Designing a minibinder against a Clostridium ORF6C domain-containing protein

The binder covers a mostly helical surface of the target, where arginines and lysines lie among aromatic and other nonpolar side chains. The target is an ORF6C domain-containing protein from an unclassified Clostridium, and the sequence used may be one domain of it.

Target sequence: MSLIREAVEEIYSHIKRKTFKIFGEIRTAAYVKFCRDVQFDIDSQIKREYGVSSFWEFETEDLADVHDFIDCYTLTRYLDEKIRKEK

Starting binder, 93 residues: NELIELFAELIQKDKRLLRRLQRRLKRAKRRKKAAKKAVAAGGSAASEKELARIEIRVEEIEFKIEETREFIADNLEALFEARQEAREEEAEQ

In silico complex, binder last:
């Protein structure tokens, strides 16, 4: 049993939900082509923002801020343009 | 159908990733076993710190495997639905 494991799972679950919200529907070319890029970008921005190389480095008091950061994520100009062109 | 092909390609890329992660997990577990023996044989602070790093690495790889399997399963379901819709459209003509 690992409480940090559960916290990391929740962060990744939130990233998944945010990614789905950005695309709206998975049965589209945009989702298939770019869903991993969006997930990776969110993952990378979190790591840059908090100065960690792995979500396993977070402490309990950090978790609420990380979830707020995910909620506030917006696409880069590059990804936004790529996704719009596929719609 | 282009969407069917795109899902199939995405799933195949993730299946290749899954195989790489499984090989990495096997190697990491062998290193964990060796690190546990070193600690048991007369552990130092350095050897205990090394074991802790490897334990985190194993958990990280196990999580990535689980995430990849879930992603493949979700996309297989989407692929199945796309194929079913295509068959229904052909049958209606």
């Amino acid at each position: 049993m690992s409480l940090i494991r559960e916290a990391v799972e929740e962060i990744y679950s939130h990233i998944k939900r945010k990614t789905f919200k950005i695309f709206g529907e998975i049965r589209t070319a945009a989702y298939v082509k770019f869903c991993r890029d969006v997930q990776f970008d969110i993952d990378s921005q979190i790591k840059r923002e908090y100065g960690v190389s792995s979500f396993w480095e977070f402490e309990t008091e950090d978790l609420a801020d990380v979830h707020d950061f995910i909620d506030c994520y917006t696409l880069t100009r590059y990804l936004d343009e790529k996704i719009r062109k596929e719609k | 159908n282009e969407l069917i092909e795109l899902f199939a390609e995405l799933i195949q890329k993730d299946k290749r990733l899954l195989r790489r992660l499984q090989r990495r997990l096997k190697r990491a577990k062998r290193r964990k076993k060796a690190a546990k023996k070193a600690v048991a044989a007369g552990g130092s602070a350095a050897s205990e710190k090394e074991l802790a790093r490897i334990e985190i690495r194993v958990e990280e790889i196990e999580f990535k495997i689980e995430e990849t399997r879930e992603f493949i399963a979700d996309n297989l379901e989407a692929l199945f639905e796309a194929r079913q819709e295509a068959r229904e459209e052909e049958a209606e003509q």

The binder's first helix lies against the target between R27 and R36. Its second helix reaches from target W56, past target Y12 and R36, to target R27. Below, residues belong to the binder unless marked as the target's, and each variant is made from the best design so far. All structures and binding effects here come from computation, not measurement.

1. Problem: How does the variant with E60R and E85M, both in the second helix, fare against the starting design? Solution: It is predicted to fare worse. R60 rests on target W56 as E60 does, while M85 trades a salt bridge with target R27 for simple packing. E67 also loses its bridge to target R36. Removing two acids may suit this basic surface poorly, but neither substitution is tested alone.

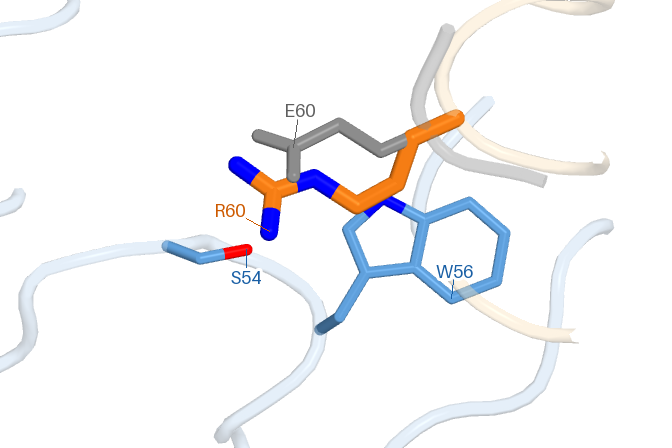
E60R beside target S54 and W56, with the old side chain gray, the new one orange and target residues blue. In every panel, a dashed line is a polar contact in that particular model; the discussion ignores those that don't recur across predictions.

2. Problem: Is predicted binding gained or reduced with F71I, in the second helix? Solution: Greatly reduced. F71 lies against target C35 and R36, and with isoleucine there the binder cannot be placed reliably. A smaller, branched side chain probably cannot replace the ring's broad face.

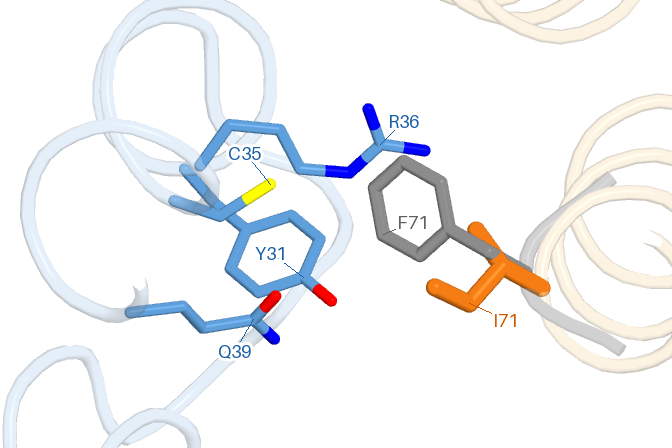
F71I with target Y31, C35, R36 and Q39.

3. Problem: A colleague thinks that combining L10Y, T68I, F71Y and A78G weakens binding. Is that so? Solution: No, predicted binding is comparable. In the first helix, Y10 keeps leucine's contact with target V32 and adds target K33. Y71 stays on target R36 and hydrogen-bonds to target Q39, suggesting that another aromatic ring can serve here. Positions 68 and 78 hardly engage the target in either form. A tie is not carried forward.

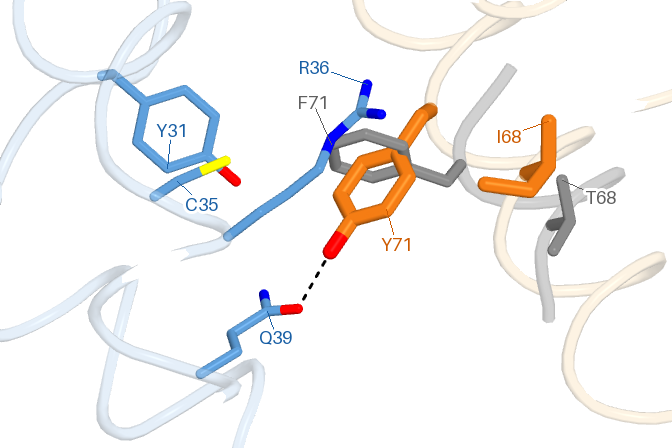
F71Y and T68I near target Y31, C35, R36 and Q39.

4. Problem: How does E85D, late in the second helix, compare with the best design so far? Solution: The two are predicted to fare about equally. The shorter acid still forms the salt bridge with target R27, whose flexible side chain may accommodate either length.

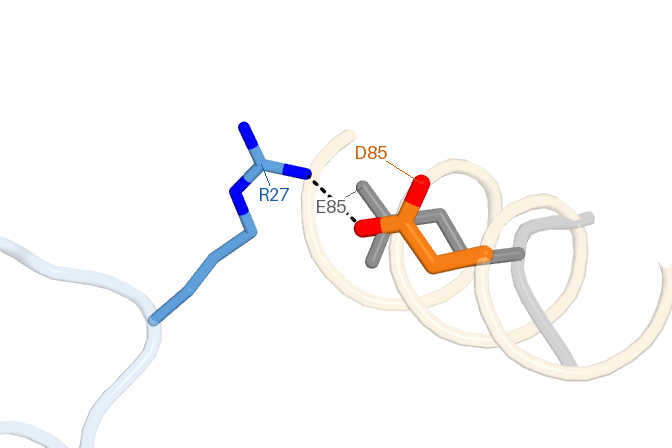
E85D beside target R27.

5. Problem: Is binding gained or reduced with E60D, E66I, F71L and A82S, all in the second helix? Solution: Reduced, by prediction. The original residues meet target W56, R5, the C35 and R36 patch and, faintly, R27, respectively. The variant has no dependable modelled position, so its contacts are unknown. Losing the ring at 71 is a plausible cause, given F71I.

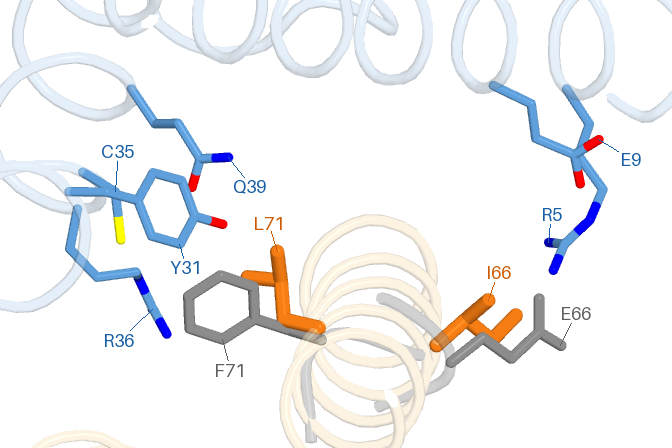
F71L and E66I with target R5, E9, Y31, C35, R36 and Q39.

6. Problem: Is it true that a variant with E59R, E66L, F71R and A82V binds more poorly? Solution: Yes, in the prediction. Position 59 stays on target W56, and V82 makes fuller contact with target R27 than alanine does. However, L66 gives up the salt bridge to target R5, and R71 replaces ring packing with a positive charge beside target R36. That repulsion may contribute to the loss.

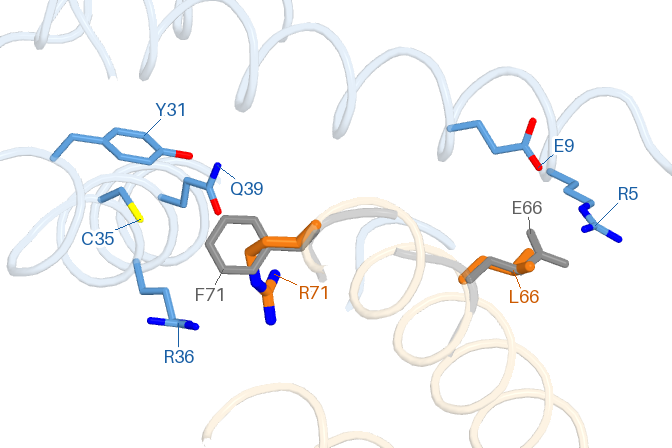
F71R and E66L with target R5, E9, Y31, C35, R36 and Q39.

7. Problem: How does E60D fare by itself? Solution: About as well as the best design so far, as computed. Aspartate keeps glutamate's contact with target W56 and adds a hydrogen bond to it. Meanwhile, K64 comes near the like charge of target K47, which might offset any benefit.

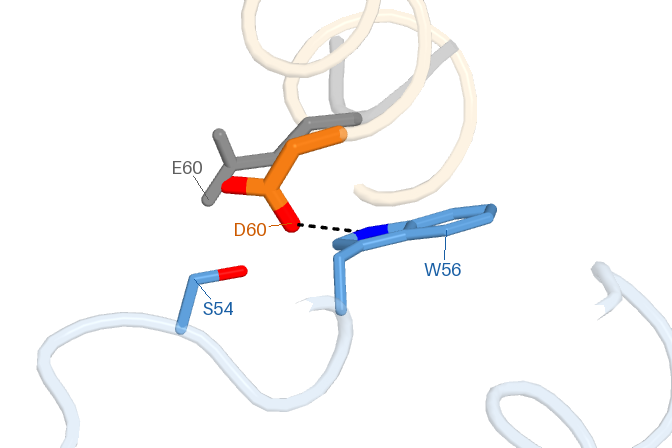
E60D beside target S54 and W56.

8. Problem: Does binding rise or fall when E60D is paired with E66Q? Solution: Neither; predicted binding is about unchanged. D60 again hydrogen-bonds to target W56, while Q66 loses the bridge to target R5 and finds no lasting partner. Because E66 also sits near the negative target E9, its net contribution may be small.

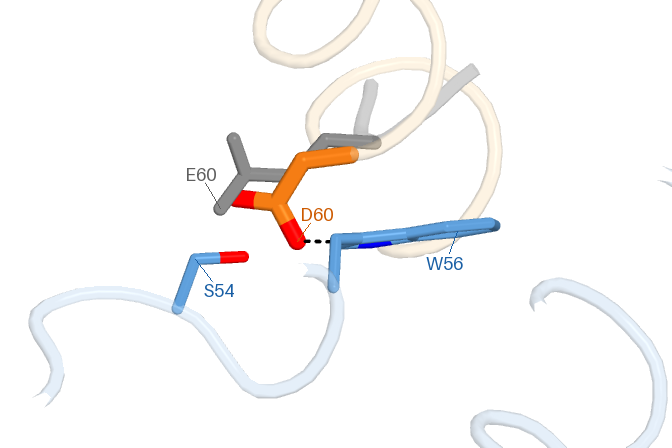
The E60D substitution of this pair, with target S54 and W56.

9. Problem: My colleague expects poorer binding from L10Y, F63A, E66W and F71Q together. Would you agree? Solution: Yes, predicted binding is far poorer. No reliable complex emerges. Besides altering the partners of target V32 and R5, this variant removes the F63 ring from target E9 and Y12 and the F71 ring from target C35 and R36. Those losses are likely causes, though they cannot be separated.

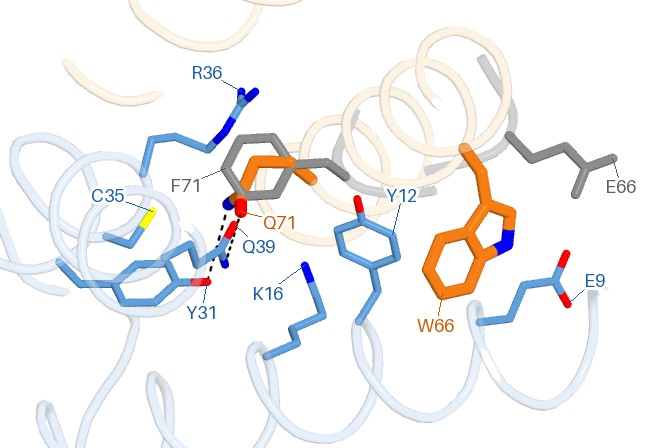
F71Q and E66W with target E9, Y12, K16, Y31, C35, R36 and Q39.

10. Problem: How does the variant with L3N and E85Q fare? Solution: Far worse, as modelled. L3, early in the first helix, rests on target loop residues R27 and T28, and E85 pairs with that same arginine. With both turned into neutral amides, the binder's placement becomes uncertain, suggesting that this loop is an important anchor.

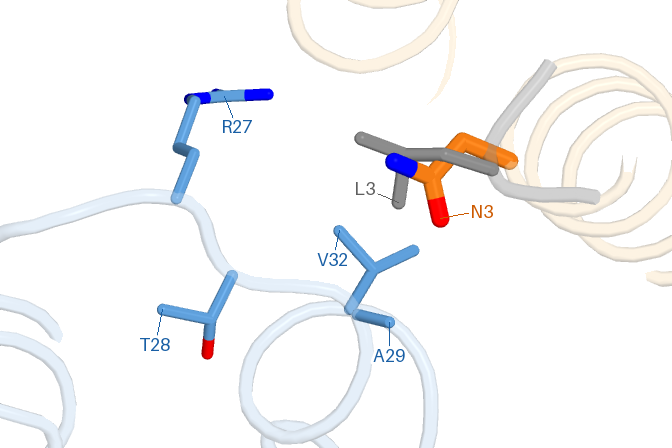
L3N near target R27, T28, A29 and V32.

11. Problem: Is binding gained or reduced with E67L, in the second helix? Solution: Gained, according to the prediction. Position 67 gives up a salt bridge with target R36 and settles against target Y12, while nearby F63 extends its contacts to target V8 and W56. A continuous nonpolar patch seems worth more here than the charge pair. This variant becomes the best design so far.

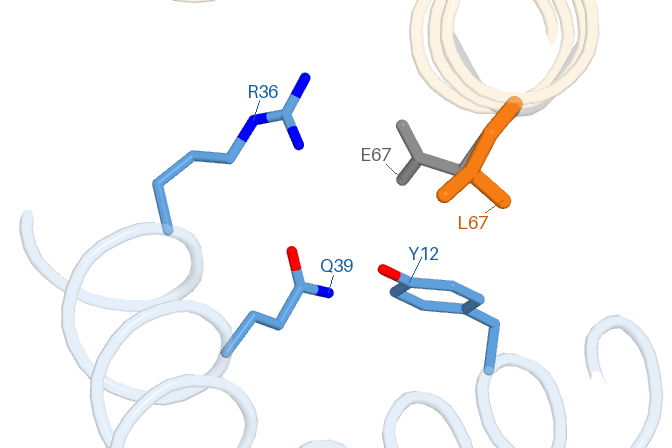
E67L with target Y12, R36 and Q39.

12. Problem: Is a colleague right to suspect that L3A, L6F, F7L and L10M together weaken binding? Solution: Yes, the predicted loss is large. The original first-helix residues collectively cover target R27, T28, A29, V32 and K33, and the variant yields no trustworthy arrangement. Since all the replacements are nonpolar, size and shape probably matter here as well.

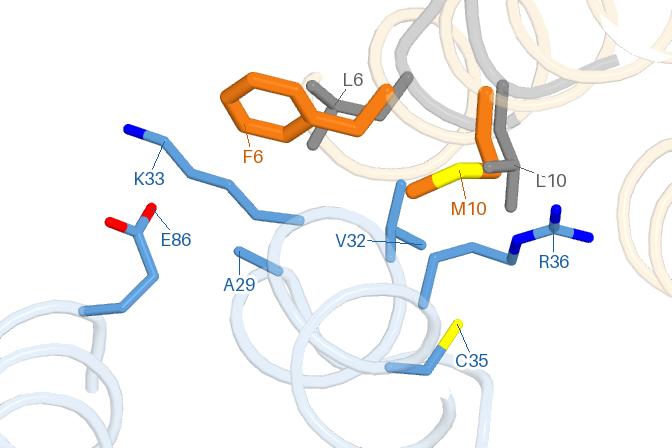
L6F and L10M with target A29, V32, K33, C35, R36 and E86.

13. Problem: How does E59A, in the second helix, compare with the best design so far? Solution: It is predicted to fare worse. Alanine still touches target W56, but F63 loses contact with target R5 and W56. The longer glutamate may help organize the packing around that ring.

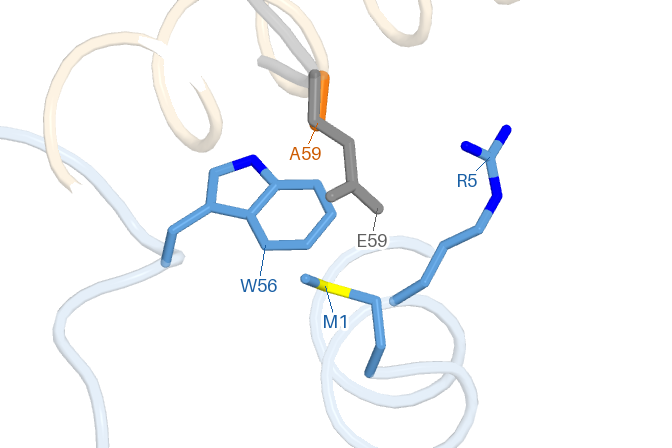
E59A near target M1, R5 and W56.

14. Problem: Do F7I and N75Y together raise or lower binding? Solution: They lower predicted binding sharply. In the first helix, I7 keeps phenylalanine's contact with target V32 but not with target R27, which L3 also leaves. In the second, position 75 goes from grazing target Y31 to grazing target V32, C35 and R36. A looser hold on the loop may be responsible, although the bulky tyrosine could contribute.

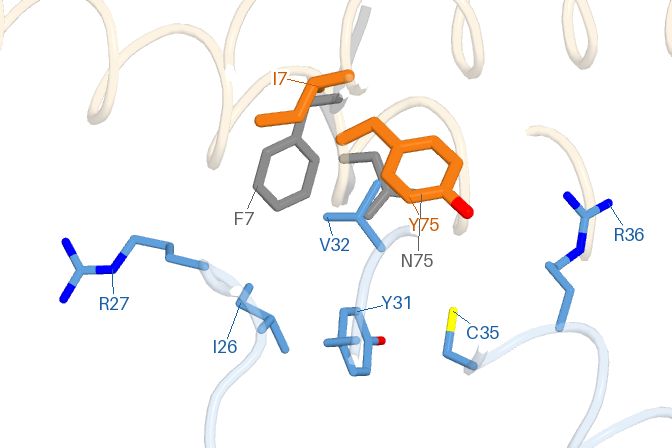
F7I and N75Y with target I26, R27, Y31, V32, C35 and R36.

15. Problem: Does combining E59A with E85D weaken binding, as my colleague believes? Solution: Yes, and by a wide predicted margin. A59 now only brushes target R5 and W56, losing glutamate's packing on the tryptophan, while D85 keeps the bridge to target R27. The contacts do not clearly explain why the drop exceeds that of E59A alone.

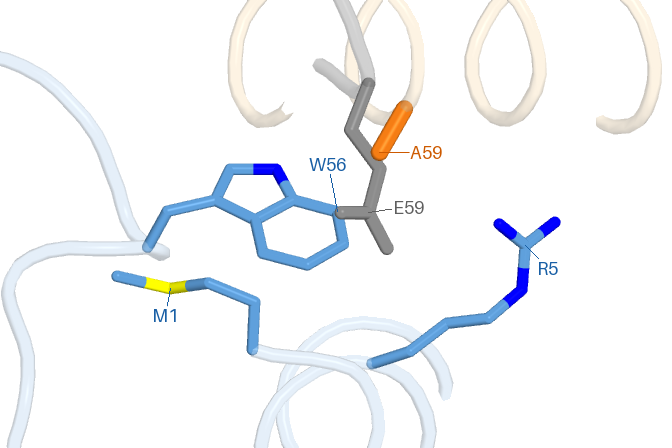
The E59A substitution of this pair, with target M1, R5 and W56.

16. Problem: How does the variant with D14E, L17R, E60D and D74E fare? Solution: It is predicted to fare better. In the first helix, E14 keeps the salt bridge to target R36 and also lies against it. L17 scarcely reaches the target, whereas R17 rests on target F40, despite the like charge of target R36 nearby. D60 hydrogen-bonds to target W56 instead of S54, and E74 preserves the bridge to target K16. Added packing may explain the gain, but no single substitution can be credited. All four are carried forward.

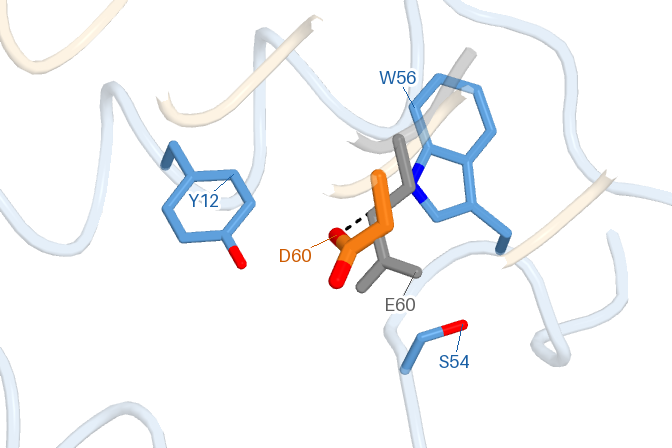
E60D with target Y12, S54 and W56.

17. Problem: Is binding gained or reduced with N75Q and A82V, both in the second helix? Solution: Gained, as computed. Q75, like the asparagine, only skims target Y31. V82 sits against target R27, where alanine makes no lasting contact. The extra nonpolar bulk plausibly helps, though it is not tested alone and does not rescue variant 6. Both substitutions are kept.

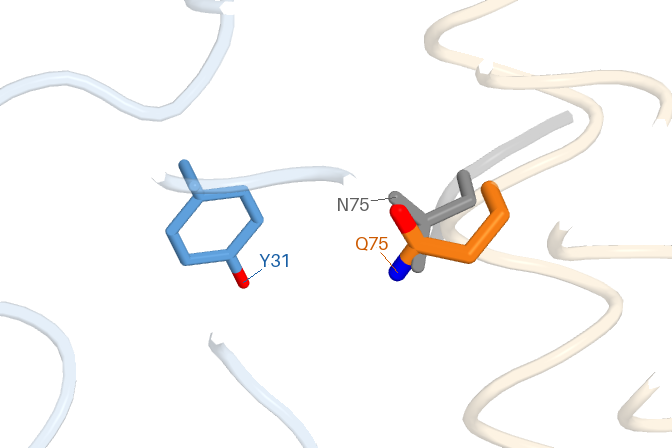
N75Q beside target Y31.

18. Problem: A colleague thinks the E66L variant binds more poorly than the best design so far. Is that true? Solution: No, predicted binding is comparable. Leucine loses the salt bridge to target R5 and only grazes that residue. As with E66Q, the bridge appears dispensable, but with no gain E66 stays.

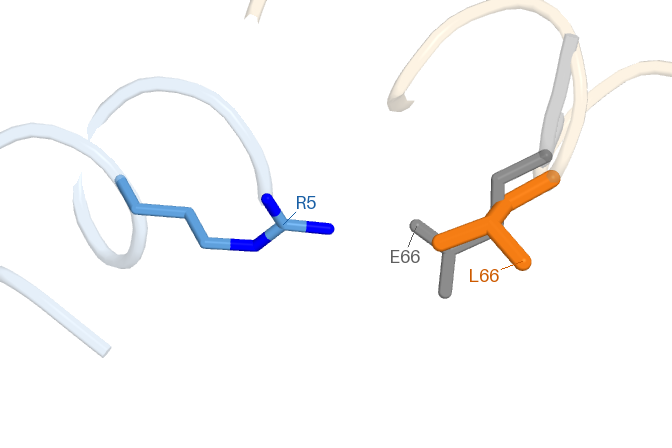
E66L beside target R5.

The best design overall is variant 17, which carries D14E, L17R, E60D, E67L, D74E, N75Q and A82V. It is predicted to bind far better than the starting design, and its interface is modelled with confidence.

Final binder: NELIELFAELIQKEKRRLRRLQRRLKRAKRRKKAAKKAVAAGGSAASEKELARIEIRVEDIEFKIELTREFIAEQLEALFEVRQEAREEEAEQ

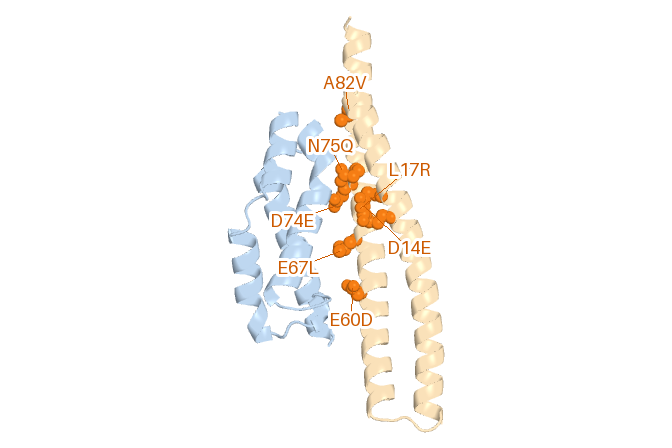
The whole final complex, with the target pale blue, the binder pale orange and side chains that differ from the start as orange spheres.

Against this target, the predictions favor a closely fitted nonpolar core. In the first helix, L3, L6, F7 and L10 cover the target from R27 to K33. In the second, the favored pattern is an aromatic ring at 71 against target C35 and R36, leucine at 67 on target Y12, and F63 between target Y12 and W56. Beside that tryptophan, glutamate is preferred to alanine at 59, and either acid serves at 60.

Around the core, the favored designs place acids at 14, 74 and 85 opposite target R36, K16 and R27, respectively. R17 on target F40 and V82 on target R27 accompany predicted gains, though only in combination with other substitutions, and position 66 tolerates glutamine or leucine. The predictions argue against removing the ring at 71, reshaping the first helix's nonpolar face, or stripping contacts from the loop around target R27.